# Minibinder design against a DUF6950 domain-containing protein

Target, a DUF6950 domain-containing protein from Sphingomonadaceae: MRVAEYLAAPRPAWDWVHLDCCRWVARWVELCGRQNPITALGLDYATERQAIALIVRRGGLVQLWTDGMALVGAPETAGLTPGCVGIIQRPTICGLNEAAAIYTGERWAALGLRGQEFMPAPVLKAWRP

Starting minibinder, 63 residues: DFDKLVKQMSKGTGMNAIYPALTFYHKNGPEGEKSKEVRKFLEAQHKKIDSKDAKELIEEELA

In silico complex, binder last:
């Protein structure tokens, strides 16, 4: 699947059980042919508190994704192309200042409360899915 | 990167302030360099923050 098709698809609303920013990006990694990194890490959460506790125990969102992407064989990259996955600096609905996102080629796409949001943002780390 | 953490702690309220502090404290442990300063910040936030979830995250990490 091409990244433009994934970004154009309709989305259900944010739901800590079924769809959040990390699960949304992890689904894209899976559609690129890798194991889902959330599944590879064995993460299971249903609430904001549970998600934040898991992130803290994993050393932060950047470290959590570093571990997950390594397990699924996705290489780290400094060169951004459409479809790259990254952790960006932006406020999220849970009050964190970091989010998982997909690079469009120009902006970062991240899941917000009302669906996908597109923005420029500083990237902390990125991978080719 | 304690300097970046201090800036985040000083400008944030609620989860934006405590998340990087919780992560720092977890990584470095209670006896780590600067961990006592971060613990004091988390204890102060625990007293003033209204969020039950945020209070529980602080309690869990400082236990």
């Amino acid at each position: 699947m091409r990244v433009a098709e994934y970004l154009a698809a309709p989305r259900p609303a944010w739901d800590w059980v079924h769809l959040d920013c990390c699960r949304w990006v992890a689904r894209w990694v899976e559609l690129c042919g890798r194991q889902n990194p959330i599944t590879a890490l064995g993460l299971d959460y249903a609430t904001e508190r549970q998600a934040i506790a898991l992130i803290v125990r994993r050393g932060g969102l950047v470290q959590l994704w570093t571990d997950g992407m390594a397990l699924v064989g996705a290489p780290e990259t400094a060169g951004l192309t459409p479809g790259c996955v990254g952790i960006i600096q932006r406020p999220t609905i849970c009050g964190l200042n970091e989010a998982a996102a997909i690079y469009t080629g120009e902006r970062w796409a991240a899941l917000g409360l009302r669906g996908q949001e597109f923005m420029p943002a500083p990237v902390l780390k990125a991978w080719r899915p | 990167d304690f300097d970046k953490l201090v800036k985040q702690m000083s400008k944030g309220t609620g989860m934006n302030a405590i998340y990087p502090a919780l992560t720092f404290y977890h990584k470095n442990g209670p006896e780590g360099e600067k961990s006592k300063e971060v613990r004091k910040f988390l204890e102060a936030q625990h007293k003033k923050i209204d969020s039950k979830d945020a209070k529980e995250l602080i309690e869990e990490e400082l236990a």

The site centered on a target helix that presented hydrophobic Ile52, Ala53, Ile55 and Val56 between the charges of Arg49 and Arg57. It extended into the following loop at Gly59 and a separate stretch from Gly95 to Glu98. All structures and binding effects here were computed rather than measured, and experiments might show something different.

In the starting design, binder helix 2 supplied Met15, Asn16, Tyr19, Leu22, Thr23 and His26 to the interface. Binder helix 4 gathered Asp53, Glu56, Leu57 and Glu60 around target Arg49. Every edit was made to the binder, and each trial began from the best design so far.

## The Gly95 loop and Arg49

Trial 1 changed methionine 15 to leucine, asparagine 16 to glutamine and glutamate 56 to lysine. With these edits, predicted binding came out weaker than for the starting design. Met15 had rested against target Ile52 and Gly95, Asn16 had shared a backbone hydrogen bond with Gly95, and Glu56 had formed a salt bridge with target Arg49. The variant could not be placed reliably. Lysine beside arginine may have caused repulsion, though that edit was not tested alone.

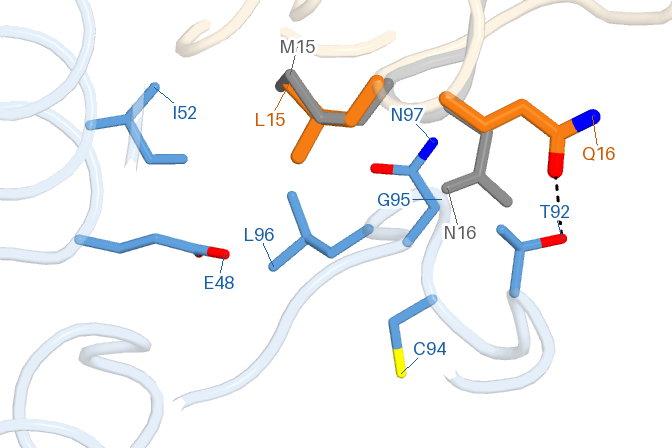
Methionine 15 to leucine and asparagine 16 to glutamine near target Ile52 and Gly95, with old side chains gray, new ones orange and target residues blue. Dashes in these pictures mark polar contacts in a single prediction; the text goes by what most predictions agree on, which may be fewer bonds.

Trial 2 changed asparagine 16 to aspartate and glutamate 60 to aspartate. The predicted effect was neither stronger nor weaker binding, and the edits were not kept. Asp16 retained the bond to target Gly95, which used only backbone atoms, and Asp60 still reached target Arg49 with its shorter acidic side chain.

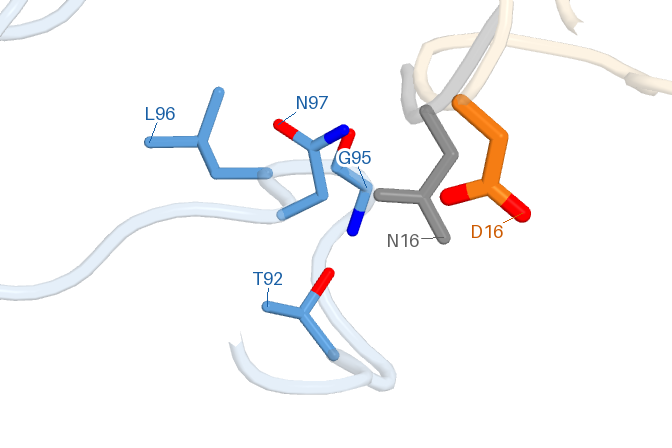
Asparagine 16 to aspartate beside target Gly95, Leu96 and Asn97.

## The hydrophobic face around Ile52 and Val56

Trial 3 changed methionine 15 to valine and histidine 26 to glutamine. What this did to modelled binding was weaken it. Met15 had touched target Ile52 and Gly95, while His26 had lain against target Val56 and Arg57. No dependable complex emerged, but short, branched valine may have lacked methionine's reach.

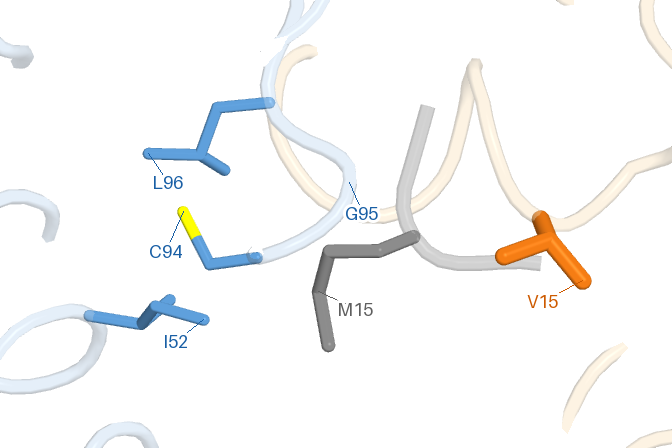
Methionine 15 to valine, overlaid on the earlier design's pose near target Ile52 and Gly95.

Trial 4 changed tyrosine 19 to lysine, histidine 26 to phenylalanine and aspartate 53 to threonine. Against the best design so far, the variant lost on predicted affinity. Tyr19 had contacted target Ile55, Val56, Leu96 and Glu98, with hydrogen bonds to Glu98 and the Leu61 backbone. Lysine probably could not replace both ring and hydroxyl. However, the variant's position was uncertain, and the other edits altered residues touching target Val56, Arg57 and Arg49.

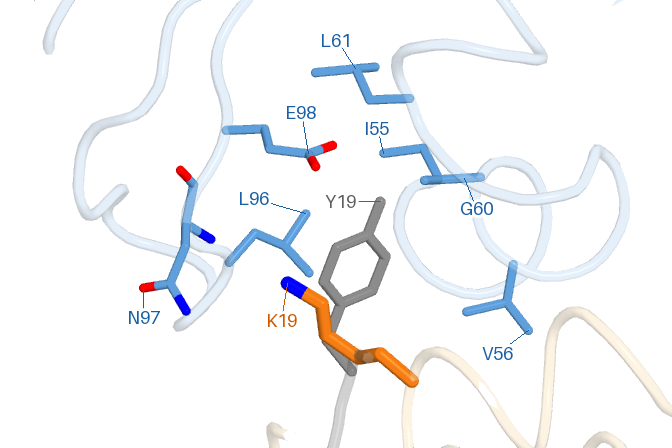
Tyrosine 19 to lysine among target Ile55, Val56, Leu96 and Glu98.

Trial 5 changed tyrosine 19 to histidine and leucine 57 to tryptophan. With the best design so far as the baseline, the pair lowered computed affinity. Binder Leu57 had fitted against target Arg49, Ile52 and Ala53. Tryptophan may have crowded that spot, and histidine may have fallen short of tyrosine's hydrogen-bond partners, but the structure was too uncertain to tell.

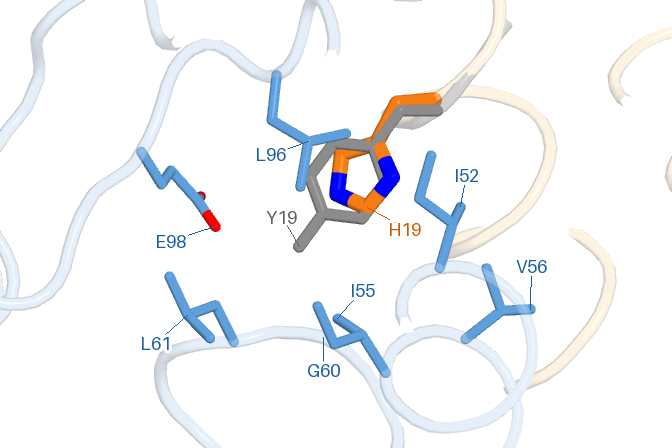
Tyrosine 19 to histidine, overlaid on the earlier design's pose near target Ile55, Leu61 and Glu98.

Trial 6 changed leucine 22 to methionine, aspartate 53 to glutamate and glutamate 61 to proline. All told, the variant was predicted to bind more weakly. Leu22 had leaned on target Val56, Asp53 on target Arg49, and Glu61 had only grazed Val56. The new contacts were unresolved. Proline, which lacks a backbone amide hydrogen, may have disturbed the end of binder helix 4.

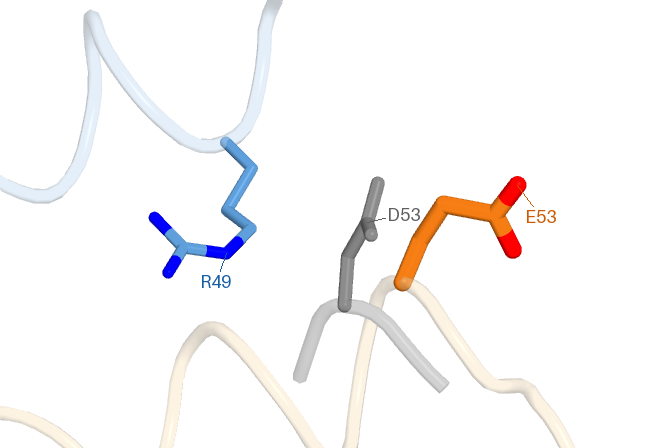
Aspartate 53 to glutamate beside target Arg49.

Trial 7 changed leucine 22 to isoleucine and histidine 26 to phenylalanine. Modelled binding came out weaker than for the best design so far. Both original residues had touched target Val56, and the variant found no clear seat. Since both replacements were nonpolar, hydrophobic character alone was apparently not enough.

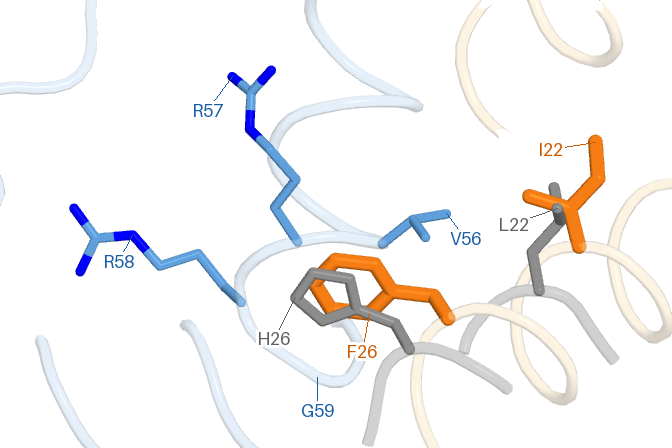
Histidine 26 to phenylalanine and leucine 22 to isoleucine near target Val56 and Arg57.

Trial 8 changed leucine 22 to arginine and histidine 26 to methionine. The expected effect was weaker binding. Arginine would have brought charge to the nonpolar contact with target Val56, close to positive Arg57. That was a plausible cost, although no trustworthy structure supported it. The starting design remained the best so far.

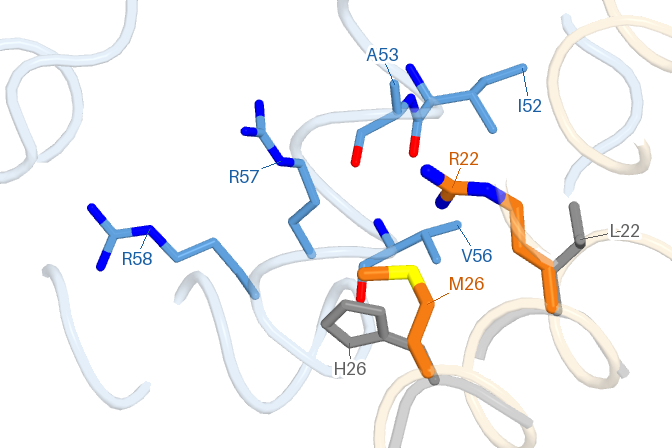
Histidine 26 to methionine and leucine 22 to arginine, overlaid on the earlier design's pose near target Val56 and Arg57.

## The loops at Asn97 and Gly59

Trial 9 changed lysine 4 to tyrosine and asparagine 16 to threonine. This left predicted binding about as it was, and neither edit was kept. Lys4 had made no lasting contact, whereas Tyr4 hydrogen-bonded to target Asn97. Thr16 preserved the backbone bond to target Gly95 and added side-chain bonding to it. The new bonds may have done little more than replace bonds to water.

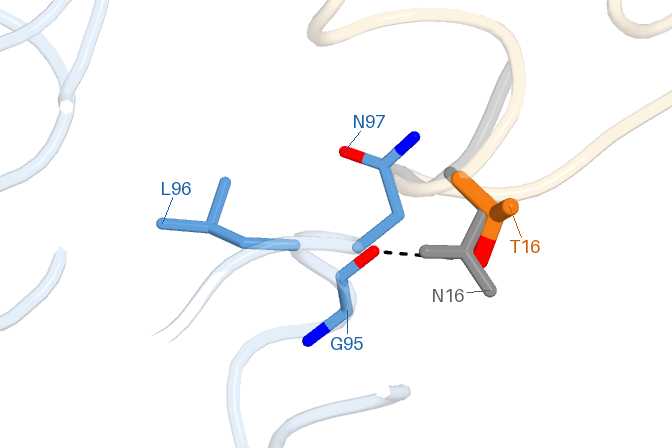
Asparagine 16 to threonine beside target Gly95, Leu96 and Asn97.

Trial 10 changed threonine 23 to isoleucine and aspartate 53 to asparagine. Against the best design so far, the variant won on predicted affinity by a wide margin, and both edits were carried forward. Thr23 had touched only target Gly59, but Ile23 covered Val56, Gly59 and Gly60. Glycines leave their backbone exposed, which probably suited a larger nonpolar side chain. Asn53 merely brushed target Glu48 and Arg49, where Asp53 had rested on Arg49, and binder Tyr19 lost contact with target Val56. The contacts pointed to Ile23, but neither edit was isolated.

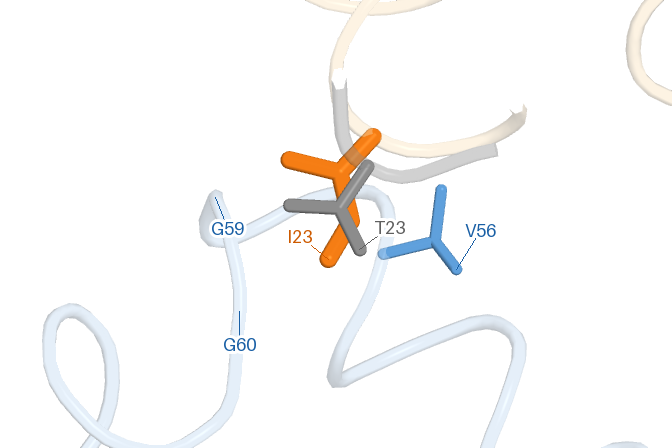
Threonine 23 to isoleucine beside target Val56, Gly59 and Gly60.

## The surface between Val56 and Glu98

Trial 11 changed tyrosine 19 to glutamine and glutamate 56 to aspartate. From the new baseline, the pair sharply lowered computed affinity. The edits removed the ring lying against target Ile55, Leu96 and Glu98 and shortened an acid paired with target Arg49. Either could have mattered, as the variant had no well-defined placement.

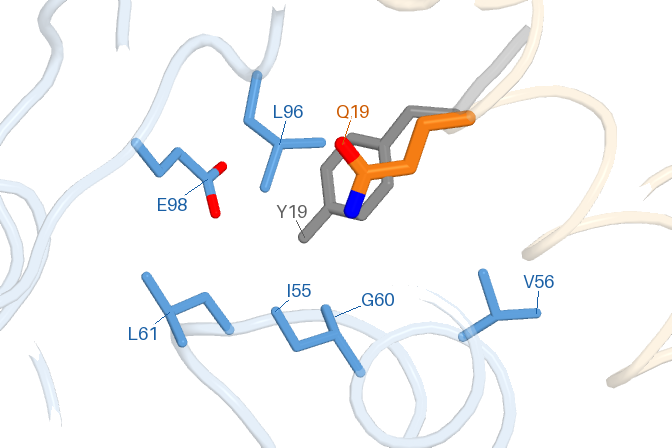
Tyrosine 19 to glutamine among target Ile55, Leu61, Leu96 and Glu98.

Trial 12 changed asparagine 16 to isoleucine, histidine 26 to asparagine and lysine 48 to valine. Overall, the variant was expected to bind more weakly. Ile16 lost the backbone bond and only skimmed target Gly95. Asn26 kept target Val56 but lost Arg57, and binder position 48 made no steady contact before or after. Binder Met15 also left target Ile52, while Tyr19 regained Val56. The losses presumably outweighed that gain.

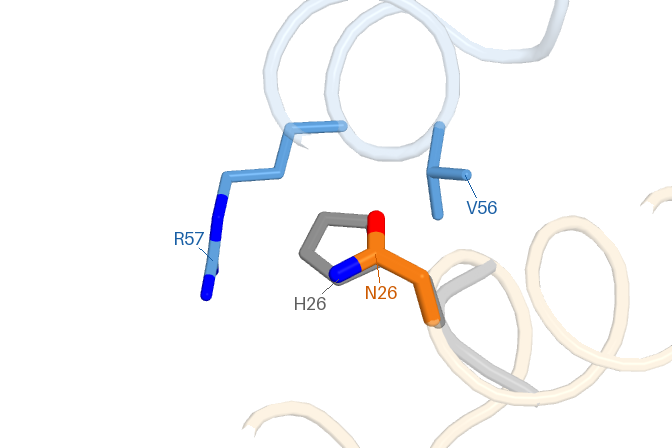
Histidine 26 to asparagine beside target Val56 and Arg57.

Trial 13 changed tyrosine 19 to serine and leucine 22 to isoleucine. Predicted binding came out far weaker than for the best design so far. Serine kept a hydroxyl but probably could neither reach target Leu61 and Glu98 nor fill the ring's space. Isoleucine also reshaped a side chain facing target Val56. The resulting arrangement was uncertain.

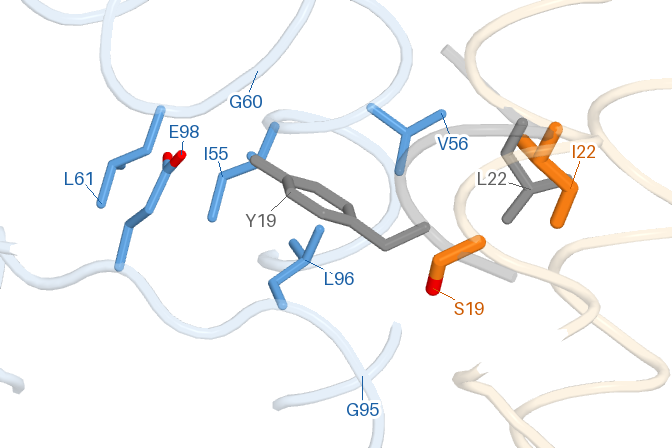
Tyrosine 19 to serine and leucine 22 to isoleucine near target Ile55, Val56 and Glu98.

Trial 14 changed methionine 9 to leucine, asparagine 16 to isoleucine and isoleucine 18 to methionine. The predicted effect was much weaker binding. Of the original residues, only Asn16 had steadily touched the target, at Gly95. The variant gave no reliable complex, so contacts could not explain the size of the drop. The other edits may have disturbed the binder's own fold.

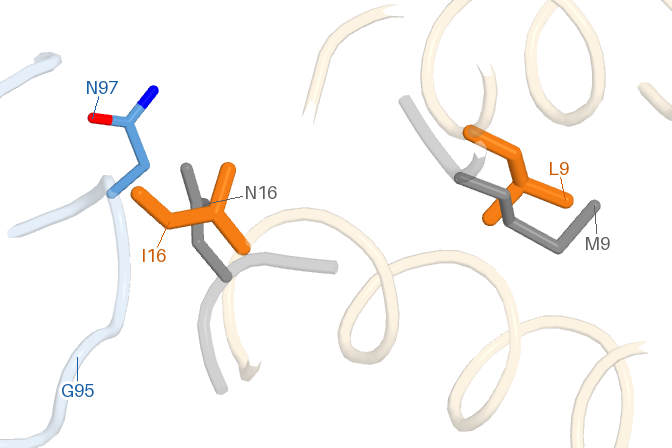
Asparagine 16 to isoleucine and methionine 9 to leucine, with target Gly95 and Asn97.

## The arginine-flanked helix and the Gly95 backbone

Trial 15 changed methionine 15 to leucine and leucine 57 to tyrosine. What the pair did to computed binding was weaken it greatly. Met15 had contacted target Ile52, Gly95 and Leu96, and Leu57 had contacted target Arg49, Ile52 and Ala53. The new contacts could not be established, but added branching and bulk may have spoiled the fit around Ile52.

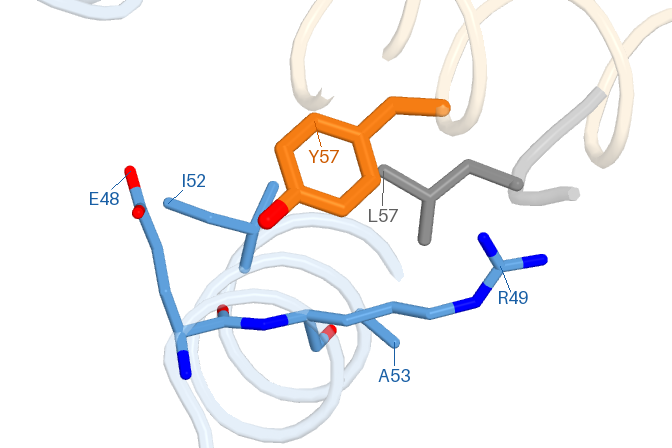
Leucine 57 to tyrosine near target Arg49, Ile52 and Ala53.

Trial 16 changed asparagine 16 to serine, tyrosine 19 to lysine and glutamate 56 to glutamine. Against the best design so far, the variant lost heavily on predicted affinity. It could not be positioned with confidence. Losing Tyr19's ring beside target Leu96, or Glu56's charge beside target Arg49, seemed a likelier cause than changing a residue that bonded through its backbone.

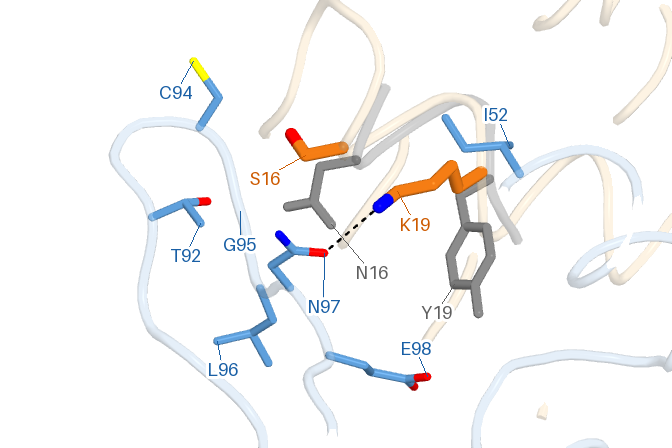
Tyrosine 19 to lysine and asparagine 16 to serine near target Gly95, Leu96 and Glu98.

Trial 17 changed asparagine 16 to aspartate, leucine 22 to methionine and glutamate 61 to arginine. Relative to the best design so far, this lowered modelled affinity steeply, and the binding arrangement was unclear. Asp16 had been tolerated in trial 2, so suspicion fell on replacing Leu22 against target Val56, or on placing a positive charge near target Arg57.

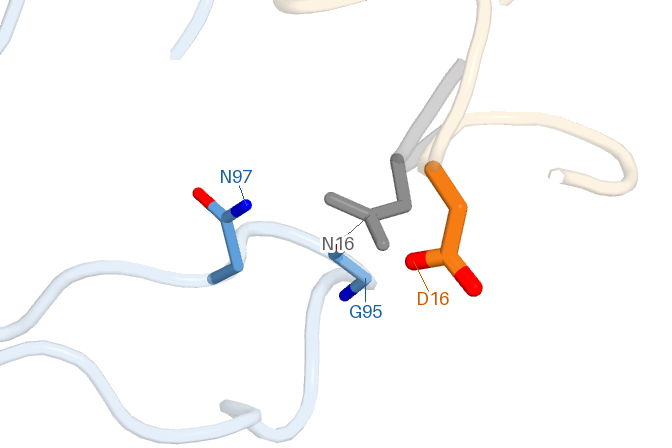
Asparagine 16 to aspartate beside target Gly95 and Asn97.

Trial 18 changed asparagine 16 to glutamine, isoleucine 49 to threonine and glutamate 61 to phenylalanine. All told, the variant was predicted to bind far more strongly, and all three edits were kept. Glu61 had scarcely reached target Val56, whereas Phe61 lay across Ala53, Val56 and Arg57. Gln16 preserved the backbone bond to target Gly95, binder position 49 still made no steady contact, and binder His26 lost target Val56. Burial of nonpolar surface under the new ring was the most plausible reason, though that edit was never tried alone.

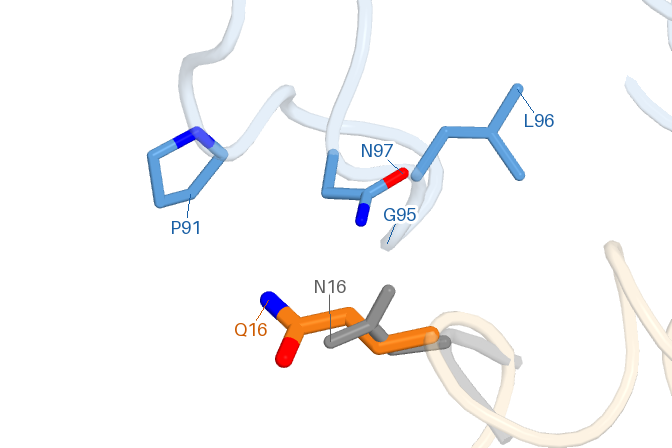
Asparagine 16 to glutamine near target Pro91, Gly95 and Asn97.

Trial 19 changed glycine 14 to alanine and glutamine 16 to isoleucine. Computed binding came out weaker than for the best design so far, and the edits were dropped. Position 14 had no lasting contact either way, while Ile16 traded the backbone bond with target Gly95 for one to Asn97. Binder Met15 lost target Ile52 and Leu96. Binder Tyr19 exchanged target Ile55 for Ile52 and Gly95, and His26 regained Val56. Together, these changes suggested that helix 2 had shifted to a poorer fit.

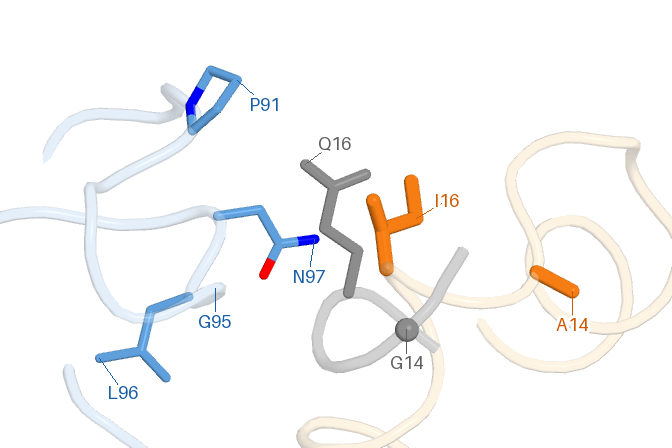
Glutamine 16 to isoleucine and glycine 14 to alanine near target Gly95, Leu96 and Asn97.

## The whole interface

The best design overall carried Gln16, Ile23, Thr49, Asn53 and Phe61 from trials 10 and 18. It was predicted to bind far more strongly than the start, with a confidently modelled interface.

Final sequence: DFDKLVKQMSKGTGMQAIYPALIFYHKNGPEGEKSKEVRKFLEAQHKKTDSKNAKELIEEFLA

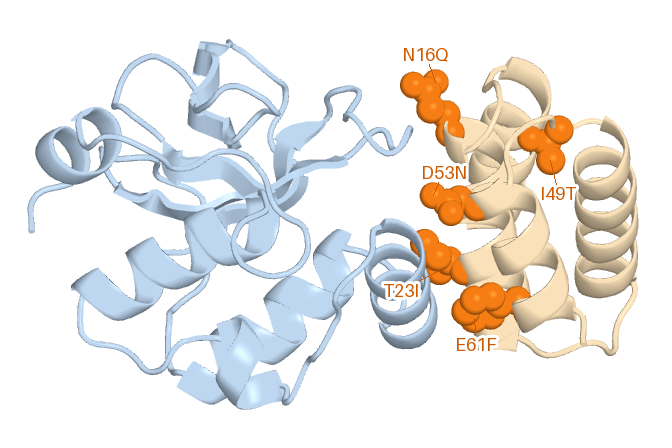
The final complex, with the target pale blue, the binder pale orange and side chains that differ from the start as orange spheres.

On binder helix 2, the predictions favored flexible Met15 against target Ile52 and Leu96, and Tyr19 with its ring on nonpolar surface and hydrogen bonds to target Leu61 and Glu98. They also favored aliphatic Leu22 and Ile23 over target Val56 and the adjoining glycines, with His26 beside target Arg57. Binder position 16 accepted several polar side chains where its backbone bond to target Gly95 survived.

On binder helix 4, they favored Leu57 and aromatic Phe61 along the target helix, acids at 56 and 60 facing the target's arginines, and Asn53, which in the final design hydrogen-bonded to target Glu48.

Because edits always came in groups, the cautions remained inferences. The predictions argued against replacing binder Met15, Tyr19, Leu22, His26 or Leu57, against isoleucine at 16 or proline at 61, and against positive charges near target Arg49 and Arg57.